Biochemist: The target is a Sel1 repeat family protein from Linnemannia schmuckeri: MDLVQTIISASHGDKNAQVAVGDMYRDDKGVPQDYQAAMDWYLKAAEQGHADSHYNIGVLYDYGRAQHWGAYDYDHGVSQDYTKAAEWYTKTADQGYELAKKALEDLKKPKPGVAVE

The starting nanobody, numbered sequentially along its chain, is: DVQLVESGGGLVQPGGSLRLSCAASGDIFDIPRMGWYRQAPGKQRELVATINSEGSTRYADSVKGRFTISRDNAKNTVYLQMNSLRPEDTAVYYCNAIVRVGRYAWDPYWGQGTLVTVSS

Predicted structure:
Amino acid sequence: MDLVQTIISASHGDKNAQVAVGDMYRDDKGVPQDYQAAMDWYLKAAEQGHADSHYNIGVLYDYGRAQHWGAYDYDHGVSQDYTKAAEWYTKTADQGYELAKKALEDLKKPKPGVAVE
Amino acid sequence: DVQLVESGGGLVQPGGSLRLSCAASGDIFDIPRMGWYRQAPGKQRELVATINSEGSTRYADSVKGRFTISRDNAKNTVYLQMNSLRPEDTAVYYCNAIVRVGRYAWDPYWGQGTLVTVSS
Repeated sequence: MDLVQTIISASHGDKNAQVAVGDMYRDDKGVPQDYQAAMDWYLKAAEQGHADSHYNIGVLYDYGRAQHWGAYDYDHGVSQDYTKAAEWYTKTADQGYELAKKALEDLKKPKPGVAVE
Repeated sequence: DVQLVESGGGLVQPGGSLRLSCAASGDIFDIPRMGWYRQAPGKQRELVATINSEGSTRYADSVKGRFTISRDNAKNTVYLQMNSLRPEDTAVYYCNAIVRVGRYAWDPYWGQGTLVTVSS
């Protein structure tokens, strides 16, 4: 089964599989949605130098789930934190990752759905 | 670039129905998750419903049994069927999508919103 095989590969240290398991938790794919679990798996891949994982961690902090995506998020996990988002984006932007460079520039602009007075 | 375009908002009487649509276009690898959020005057934006690429759905308690989310993966389009509408459903409704924009990278996108007014 794709889900079971992906988890096995991720547990054995395959960093692309670790990203895929993180995505499954982000997307409620075969597991209940859990952004903290997604963060934990992205962190494992990031420890192995996975540039996309640095960016994905940045996105999680940039948008935060518990505050902006509504009461259905079952994780208690990733609060919005623009400072941490910038830190994670910077780790991969300094190595030429274009999405992270753009995200750092976009942090200077309002995001849809971020703030209501 | 990815663009989300909503349609289907408008004025309706209490108890009425509306169907919202949102089409995604642009450089899209796939769209793991699409959804609808709403923002009433003076309130924070809140989740209404989401649907992943496998068809699994989730709803706000306030809309369960009245609203139905669905998607057409071939058209990259998400729908919200809103039945038994109430004045408290009045809000700007925003389409949202998590879009894969790289091999392992994703980003959320938002539409500009469509106004739904439920009033006598």

All structures and binding effects here are computed, not measured.

Suppose someone changes the binder's tryptophan 106 to phenylalanine, in CDR3. Is that an upgrade for binding?

Structural biologist: No, a predicted downgrade. Neither design has a reliable pose on the target, so contacts cannot say why.

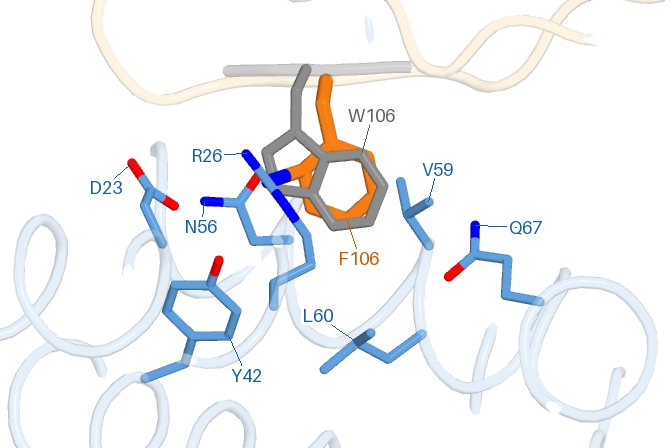
Tryptophan 106 to phenylalanine near target Tyr42 and Asn56, with the old side chain gray, the new one orange and target residues blue. Dashes in these pictures mark polar contacts in a single prediction; the discussion ignores those that don't recur across predictions.

Biochemist: Would tyrosine 104 to lysine, also in CDR3, hurt the binder's grip?

Structural biologist: Yes, predicted binding weakens, again with no dependable pose to interpret. The starting design remains the current lead.

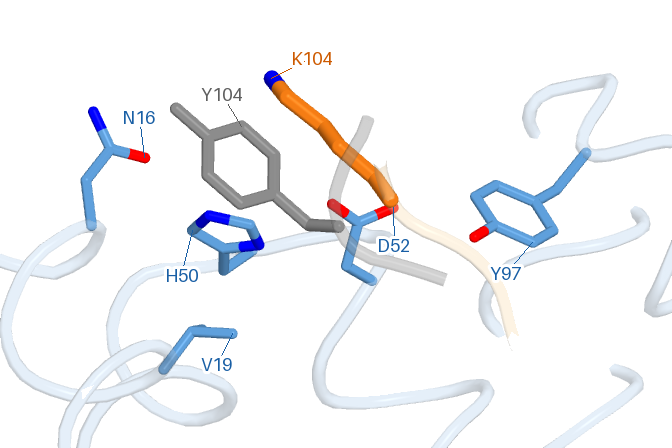
Tyrosine 104 to lysine, near target Asn16, His50 and Asp52.

Biochemist: Would proline 108 to phenylalanine, in CDR3, tighten or loosen the grip?

Structural biologist: Tighten it greatly, by prediction. A credible pose emerges, with the new ring against target Tyr35, Val59, Leu60 and Tyr63. This hydrophobic patch probably suits a large aromatic side chain, though removing proline may also free the loop. This variant becomes the current lead.

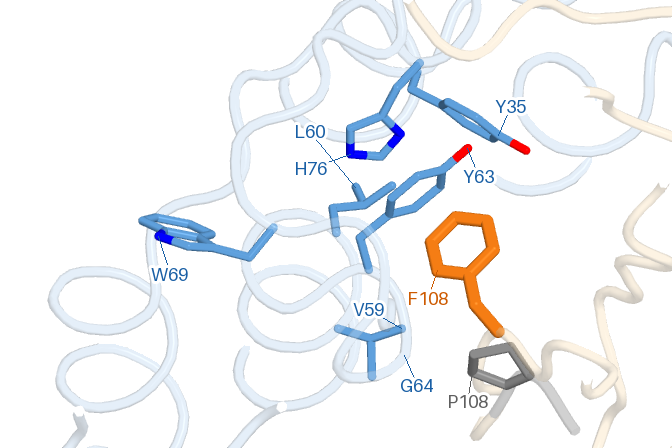
Proline 108 to phenylalanine, near target Tyr35, Val59, Leu60 and Tyr63.

Biochemist: Suppose the replacement is asparagine 52 to arginine, in CDR2. An upgrade?

Structural biologist: No, a modelled downgrade. Asparagine hydrogen-bonds to the backbone of target Asp27 and Asp28, which arginine only grazes, and binder Glu54 loses contact with target Lys29. A new salt bridge from binder Arg33 to target Asp73 apparently cannot compensate.

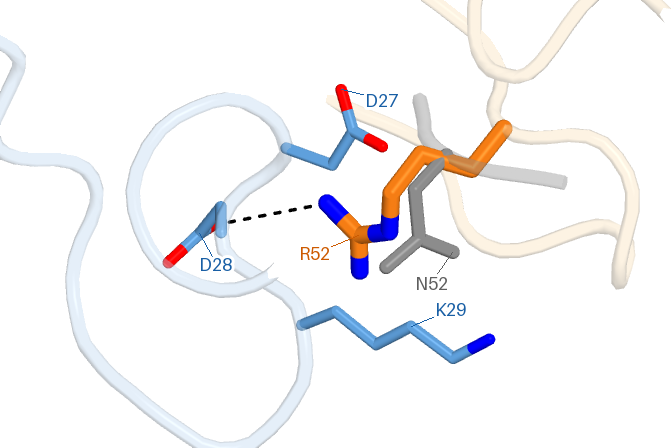
Asparagine 52 to arginine, near target Asp27, Asp28 and Lys29.

Biochemist: Would arginine 33 to isoleucine, in CDR1, hurt binding?

Structural biologist: Yes, predicted binding falls sharply, and no reliable pose remains. Arginine hydrogen-bonds to target Tyr35 and forms a salt bridge with target Asp75; a hydrocarbon side chain can do neither.

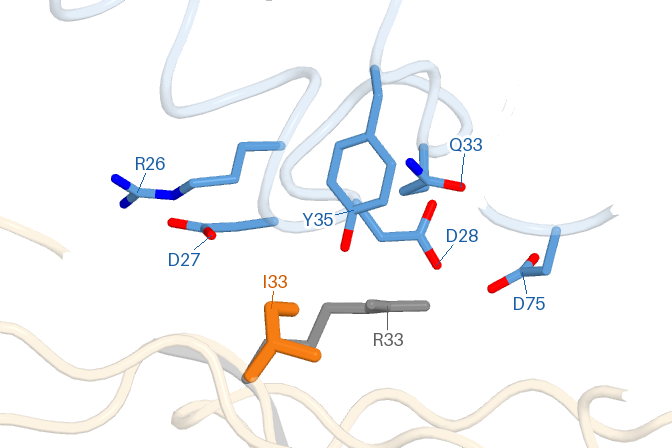
Arginine 33 to isoleucine, overlaid on the earlier pose near target Tyr35 and Asp75.

Biochemist: Does aspartate 107 to lysine, in CDR3, tighten or loosen the hold?

Structural biologist: It is expected to loosen it. Aspartate rests against target Val59 and pairs with the positive charge of target Arg65. Lysine contacts target Tyr63 instead, and the lost salt bridge is the likely cost.

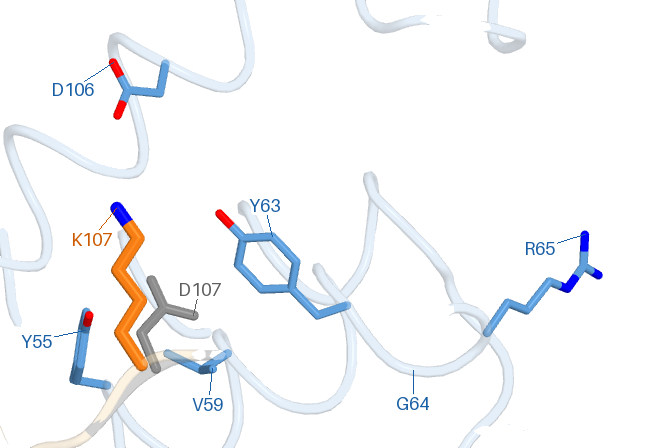
Aspartate 107 to lysine, near target Val59, Tyr63 and Arg65.

Biochemist: Say we change isoleucine 98 to glutamate, in CDR3. Is that an improvement?

Structural biologist: No, a large predicted setback. Isoleucine lies against target Arg26. Glutamate gains a salt bridge there and a hydrogen bond to target Tyr35, but approaches the negative target Asp27. The pose shifts, and despite new contacts elsewhere, binder Arg33 and Asn52 lose their original hydrogen bonds. Repulsion and lost nonpolar packing may both contribute.

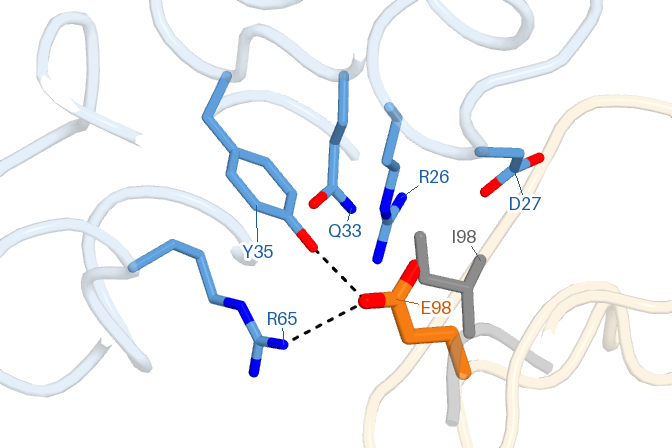
Isoleucine 98 to glutamate, near target Arg26, Asp27 and Tyr35.

Biochemist: Would the tyrosine 104 to asparagine variant weaken the grip?

Structural biologist: No, predicted binding holds about steady. Tyrosine contacts target Asn16, His50, Asp52 and Asn56, whereas asparagine just brushes Asp52. Binder Trp106 also loses its hydrogen bond to target Tyr42. These contacts seem dispensable, but the current lead keeps tyrosine.

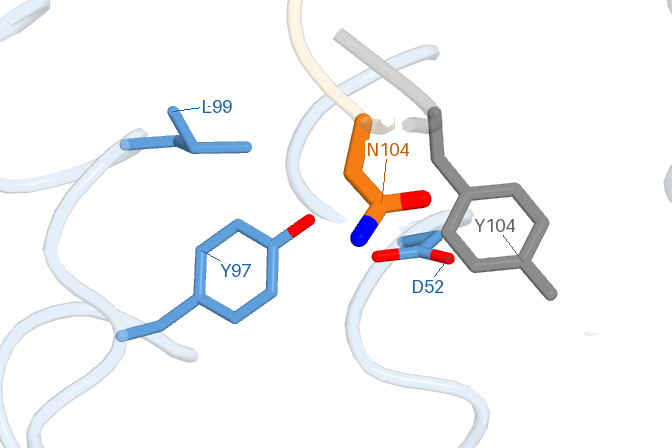
Tyrosine 104 to asparagine near target Asp52, with the old binder overlaid on the new pose.

Biochemist: Would serine 53 to threonine, in CDR2, tighten or loosen it?

Structural biologist: Neither, the prediction suggests. Serine only skims target Lys29, and threonine makes no consistent contact, so the position looks peripheral. Binder Tyr104 loses its hydrogen bond to target Asn16 at little apparent cost. Serine stays.

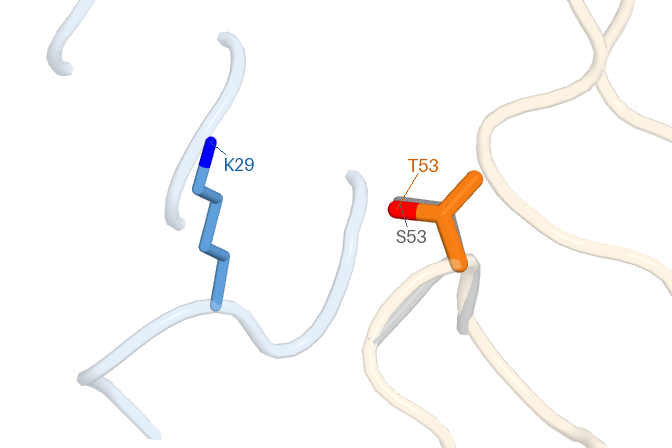
Serine 53 to threonine, near target Lys29.

Biochemist: Suppose someone changes alanine 105 to isoleucine, in CDR3. An upgrade?

Structural biologist: No, a computed downgrade. Alanine sits against target Tyr55, and isoleucine also reaches target Tyr97 and Leu99. Binder Trp110 gains contact with target Gln67, but binder Val101 loses target Leu99 and binder Tyr104 loses target Asn16. The added bulk may displace its neighbours.

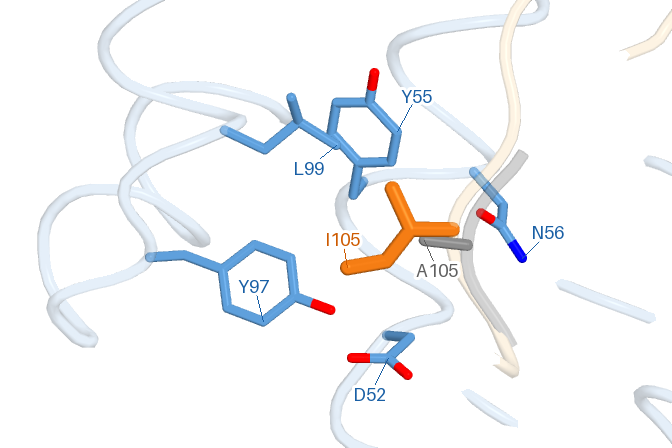
Alanine 105 to isoleucine, near target Tyr55, Tyr97 and Leu99.

Biochemist: Would arginine 33 to aspartate hurt the binder's hold?

Structural biologist: Yes, severely in the prediction, leaving no trustworthy pose. Aspartate cannot pair with target Asp75 and might repel it. Since neutral isoleucine also fares badly, losing arginine's interactions probably matters in itself.

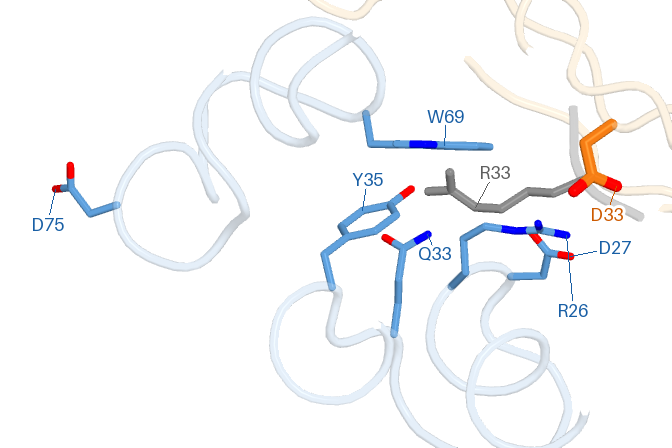
Arginine 33 to aspartate, near target Tyr35 and Asp75.

Biochemist: Does asparagine 52 to leucine make binding tighter or looser?

Structural biologist: Looser, as modelled. Leucine touches target Asp27 and Lys29, while binder Glu54 loses its contact with the latter. Though similar in size to asparagine, leucine lacks the amide that bonds to the target's backbone, which may explain the drop.

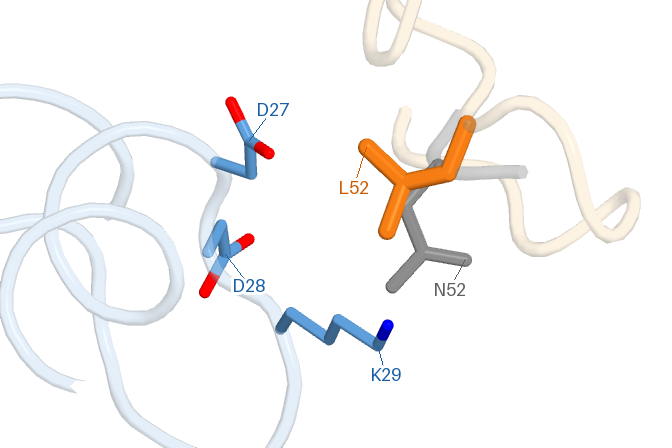
Asparagine 52 to leucine, near target Asp27, Asp28 and Lys29.

Biochemist: Take aspartate 107 to leucine. Is that a step up?

Structural biologist: No, a predicted step down. Leucine meets target Val59 and Tyr63, but the salt bridge to target Arg65 disappears and the pose shifts. Together with the lysine variant, this suggests the negative charge is useful.

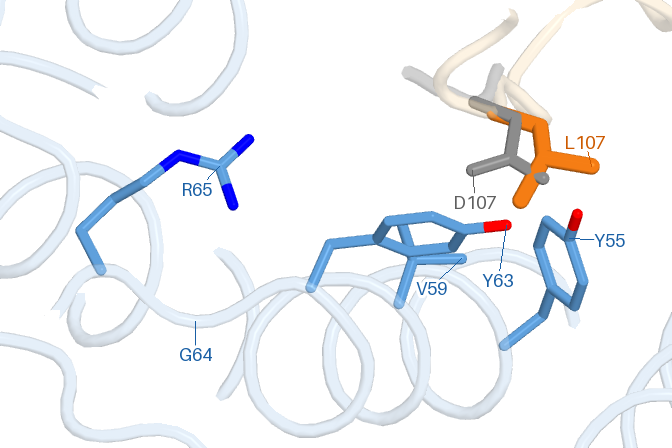
Aspartate 107 to leucine, near target Val59, Tyr63 and Arg65.

Biochemist: Would the asparagine 52 to tyrosine variant hurt binding?

Structural biologist: Yes, it is predicted to. Tyrosine keeps a hydrogen bond to the backbone of target Asp27 but not Asp28, and binder Glu54 again parts from target Lys29. Asparagine seems to fit this target loop better than the larger or nonpolar alternatives.

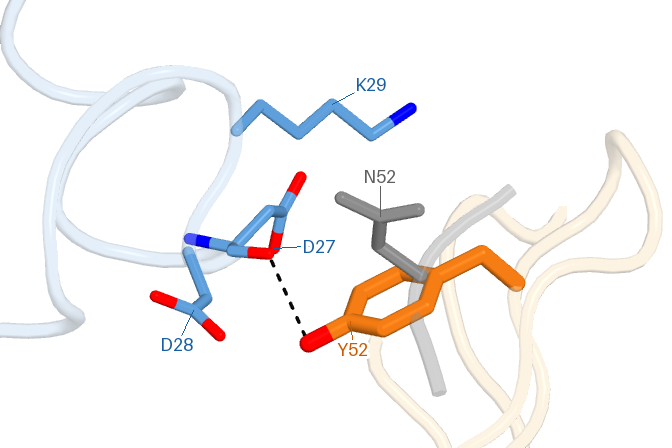
Asparagine 52 to tyrosine, near target Asp27, Asp28 and Lys29.

Biochemist: Would proline 32 to alanine, in CDR1, tighten or loosen the grip?

Structural biologist: Loosen it greatly, by prediction, with no convincing pose left. Proline leans on target Asp27, but that hardly explains so large an effect. Its rigid ring may hold CDR1 in shape, positioning binder Arg33.

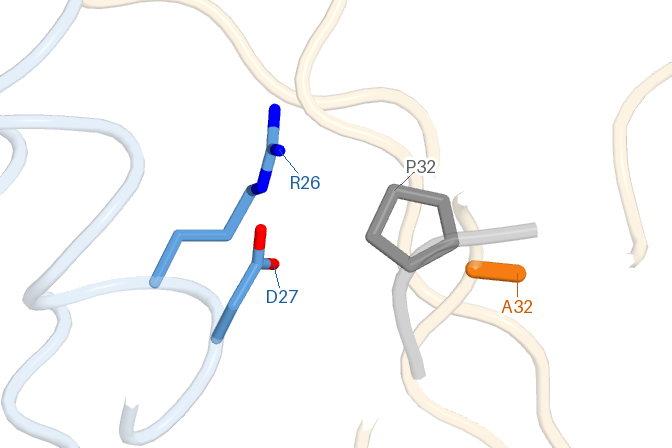
Proline 32 to alanine, overlaid on the earlier pose near target Arg26 and Asp27.

Biochemist: Suppose we change isoleucine 98 to glycine. An upgrade?

Structural biologist: No, a steep predicted downgrade. Contact with target Arg26 vanishes, and binder Asn52 loses its hydrogen bond to target Asp27. Glycine probably leaves a gap and adds flexibility. Like glutamate, it points to a need for nonpolar bulk here.

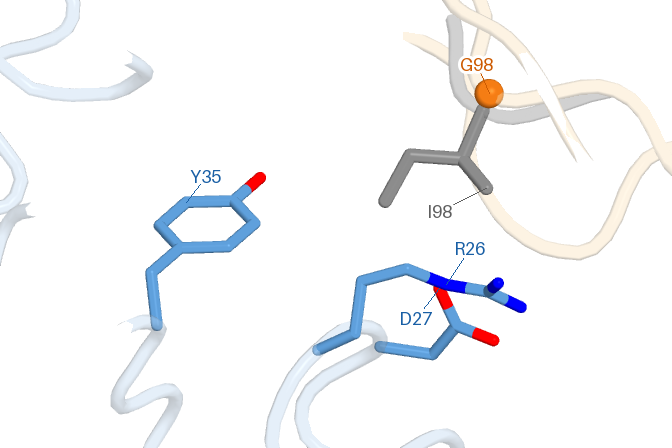
Isoleucine 98 to glycine, near target Arg26, Asp27 and Tyr35.

Biochemist: Would phenylalanine 108 to isoleucine weaken the hold?

Structural biologist: Yes, modelled binding is far weaker. Isoleucine retains target Val59 and Tyr63 but misses Tyr35 and Leu60. Binder Trp106 also loses target Tyr42, and binder Asp107 loses target Val59. Hydrophobicity alone seems insufficient without the ring's reach.

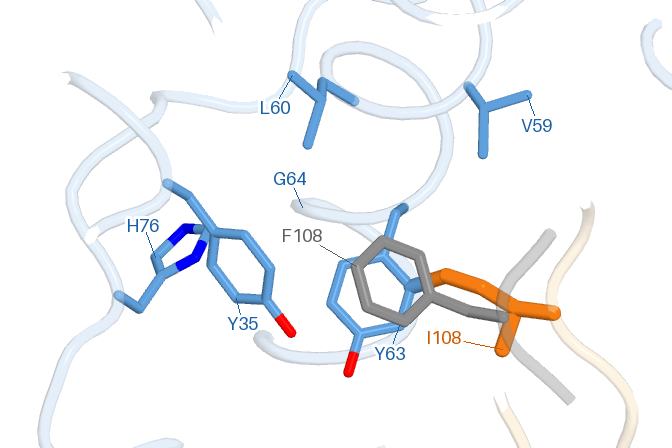
Phenylalanine 108 to isoleucine, near target Tyr35, Val59, Leu60 and Tyr63.

Biochemist: On the current lead, would tryptophan 106 to phenylalanine tighten or loosen the grip?

Structural biologist: Tighten it, by prediction, so this replacement is kept. Both rings nestle against target Arg26, Tyr42, Asn56, Val59 and Leu60. Tryptophan's hydrogen bonds to target Tyr42 and Asn56 give way to bonds from the binder's backbone to target Tyr55 and Asn56, perhaps because the smaller ring lets the loop settle. The same replacement fares worse in the starting design, so its benefit appears to depend on binder Phe108.

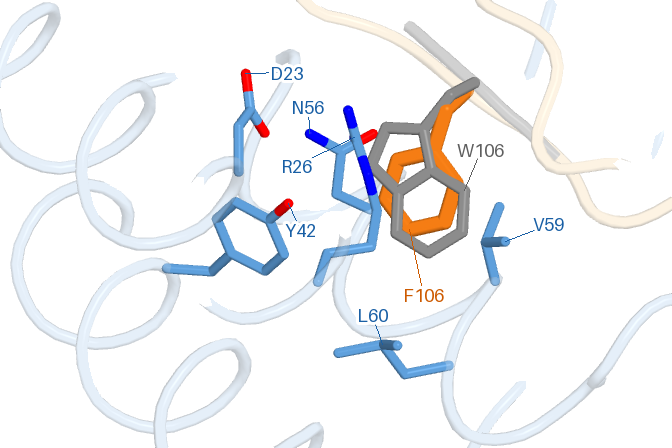
Tryptophan 106 to phenylalanine, near target Arg26, Tyr42, Asn56, Val59 and Leu60.

Biochemist: Which design comes out best overall?

Structural biologist: The one combining proline 108 to phenylalanine with tryptophan 106 to phenylalanine. Its predicted binding is far better than the start's, although confidence in the interface is only moderate.

Its sequence is: DVQLVESGGGLVQPGGSLRLSCAASGDIFDIPRMGWYRQAPGKQRELVATINSEGSTRYADSVKGRFTISRDNAKNTVYLQMNSLRPEDTAVYYCNAIVRVGRYAFDFYWGQGTLVTVSS

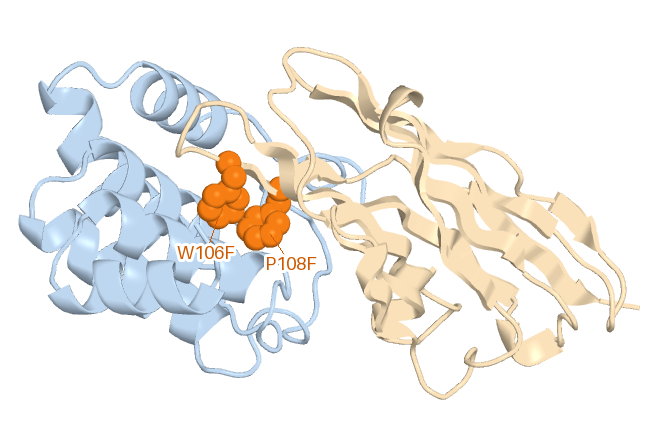
The whole final complex, with the target pale blue, the binder pale orange and the changed side chains, Phe106 and Phe108, as orange spheres.

Biochemist: What does this target want from a binder?

Structural biologist: The predictions favor phenylalanine at binder position 108 and, with that in place, at 106, covering the helical surface around target Val59 and Leu60. Between them, they favor a negative side chain, binder Asp107, facing target Arg65.

Around that core, they favor binder Arg33 for hydrogen bonding to target Tyr35, binder Asn52 for the backbone of target Asp27 and Asp28, nonpolar binder Ile98 against target Arg26, and rigid binder Pro32. Binder position 105 seems best kept small, while 53 tolerates threonine and 104 tolerates asparagine.

They argue against removing the charges at binder positions 33 and 107, putting an acid or a gap at 98, or giving up the rings at 32 and 108. New contacts appear to help little when they cost these existing ones.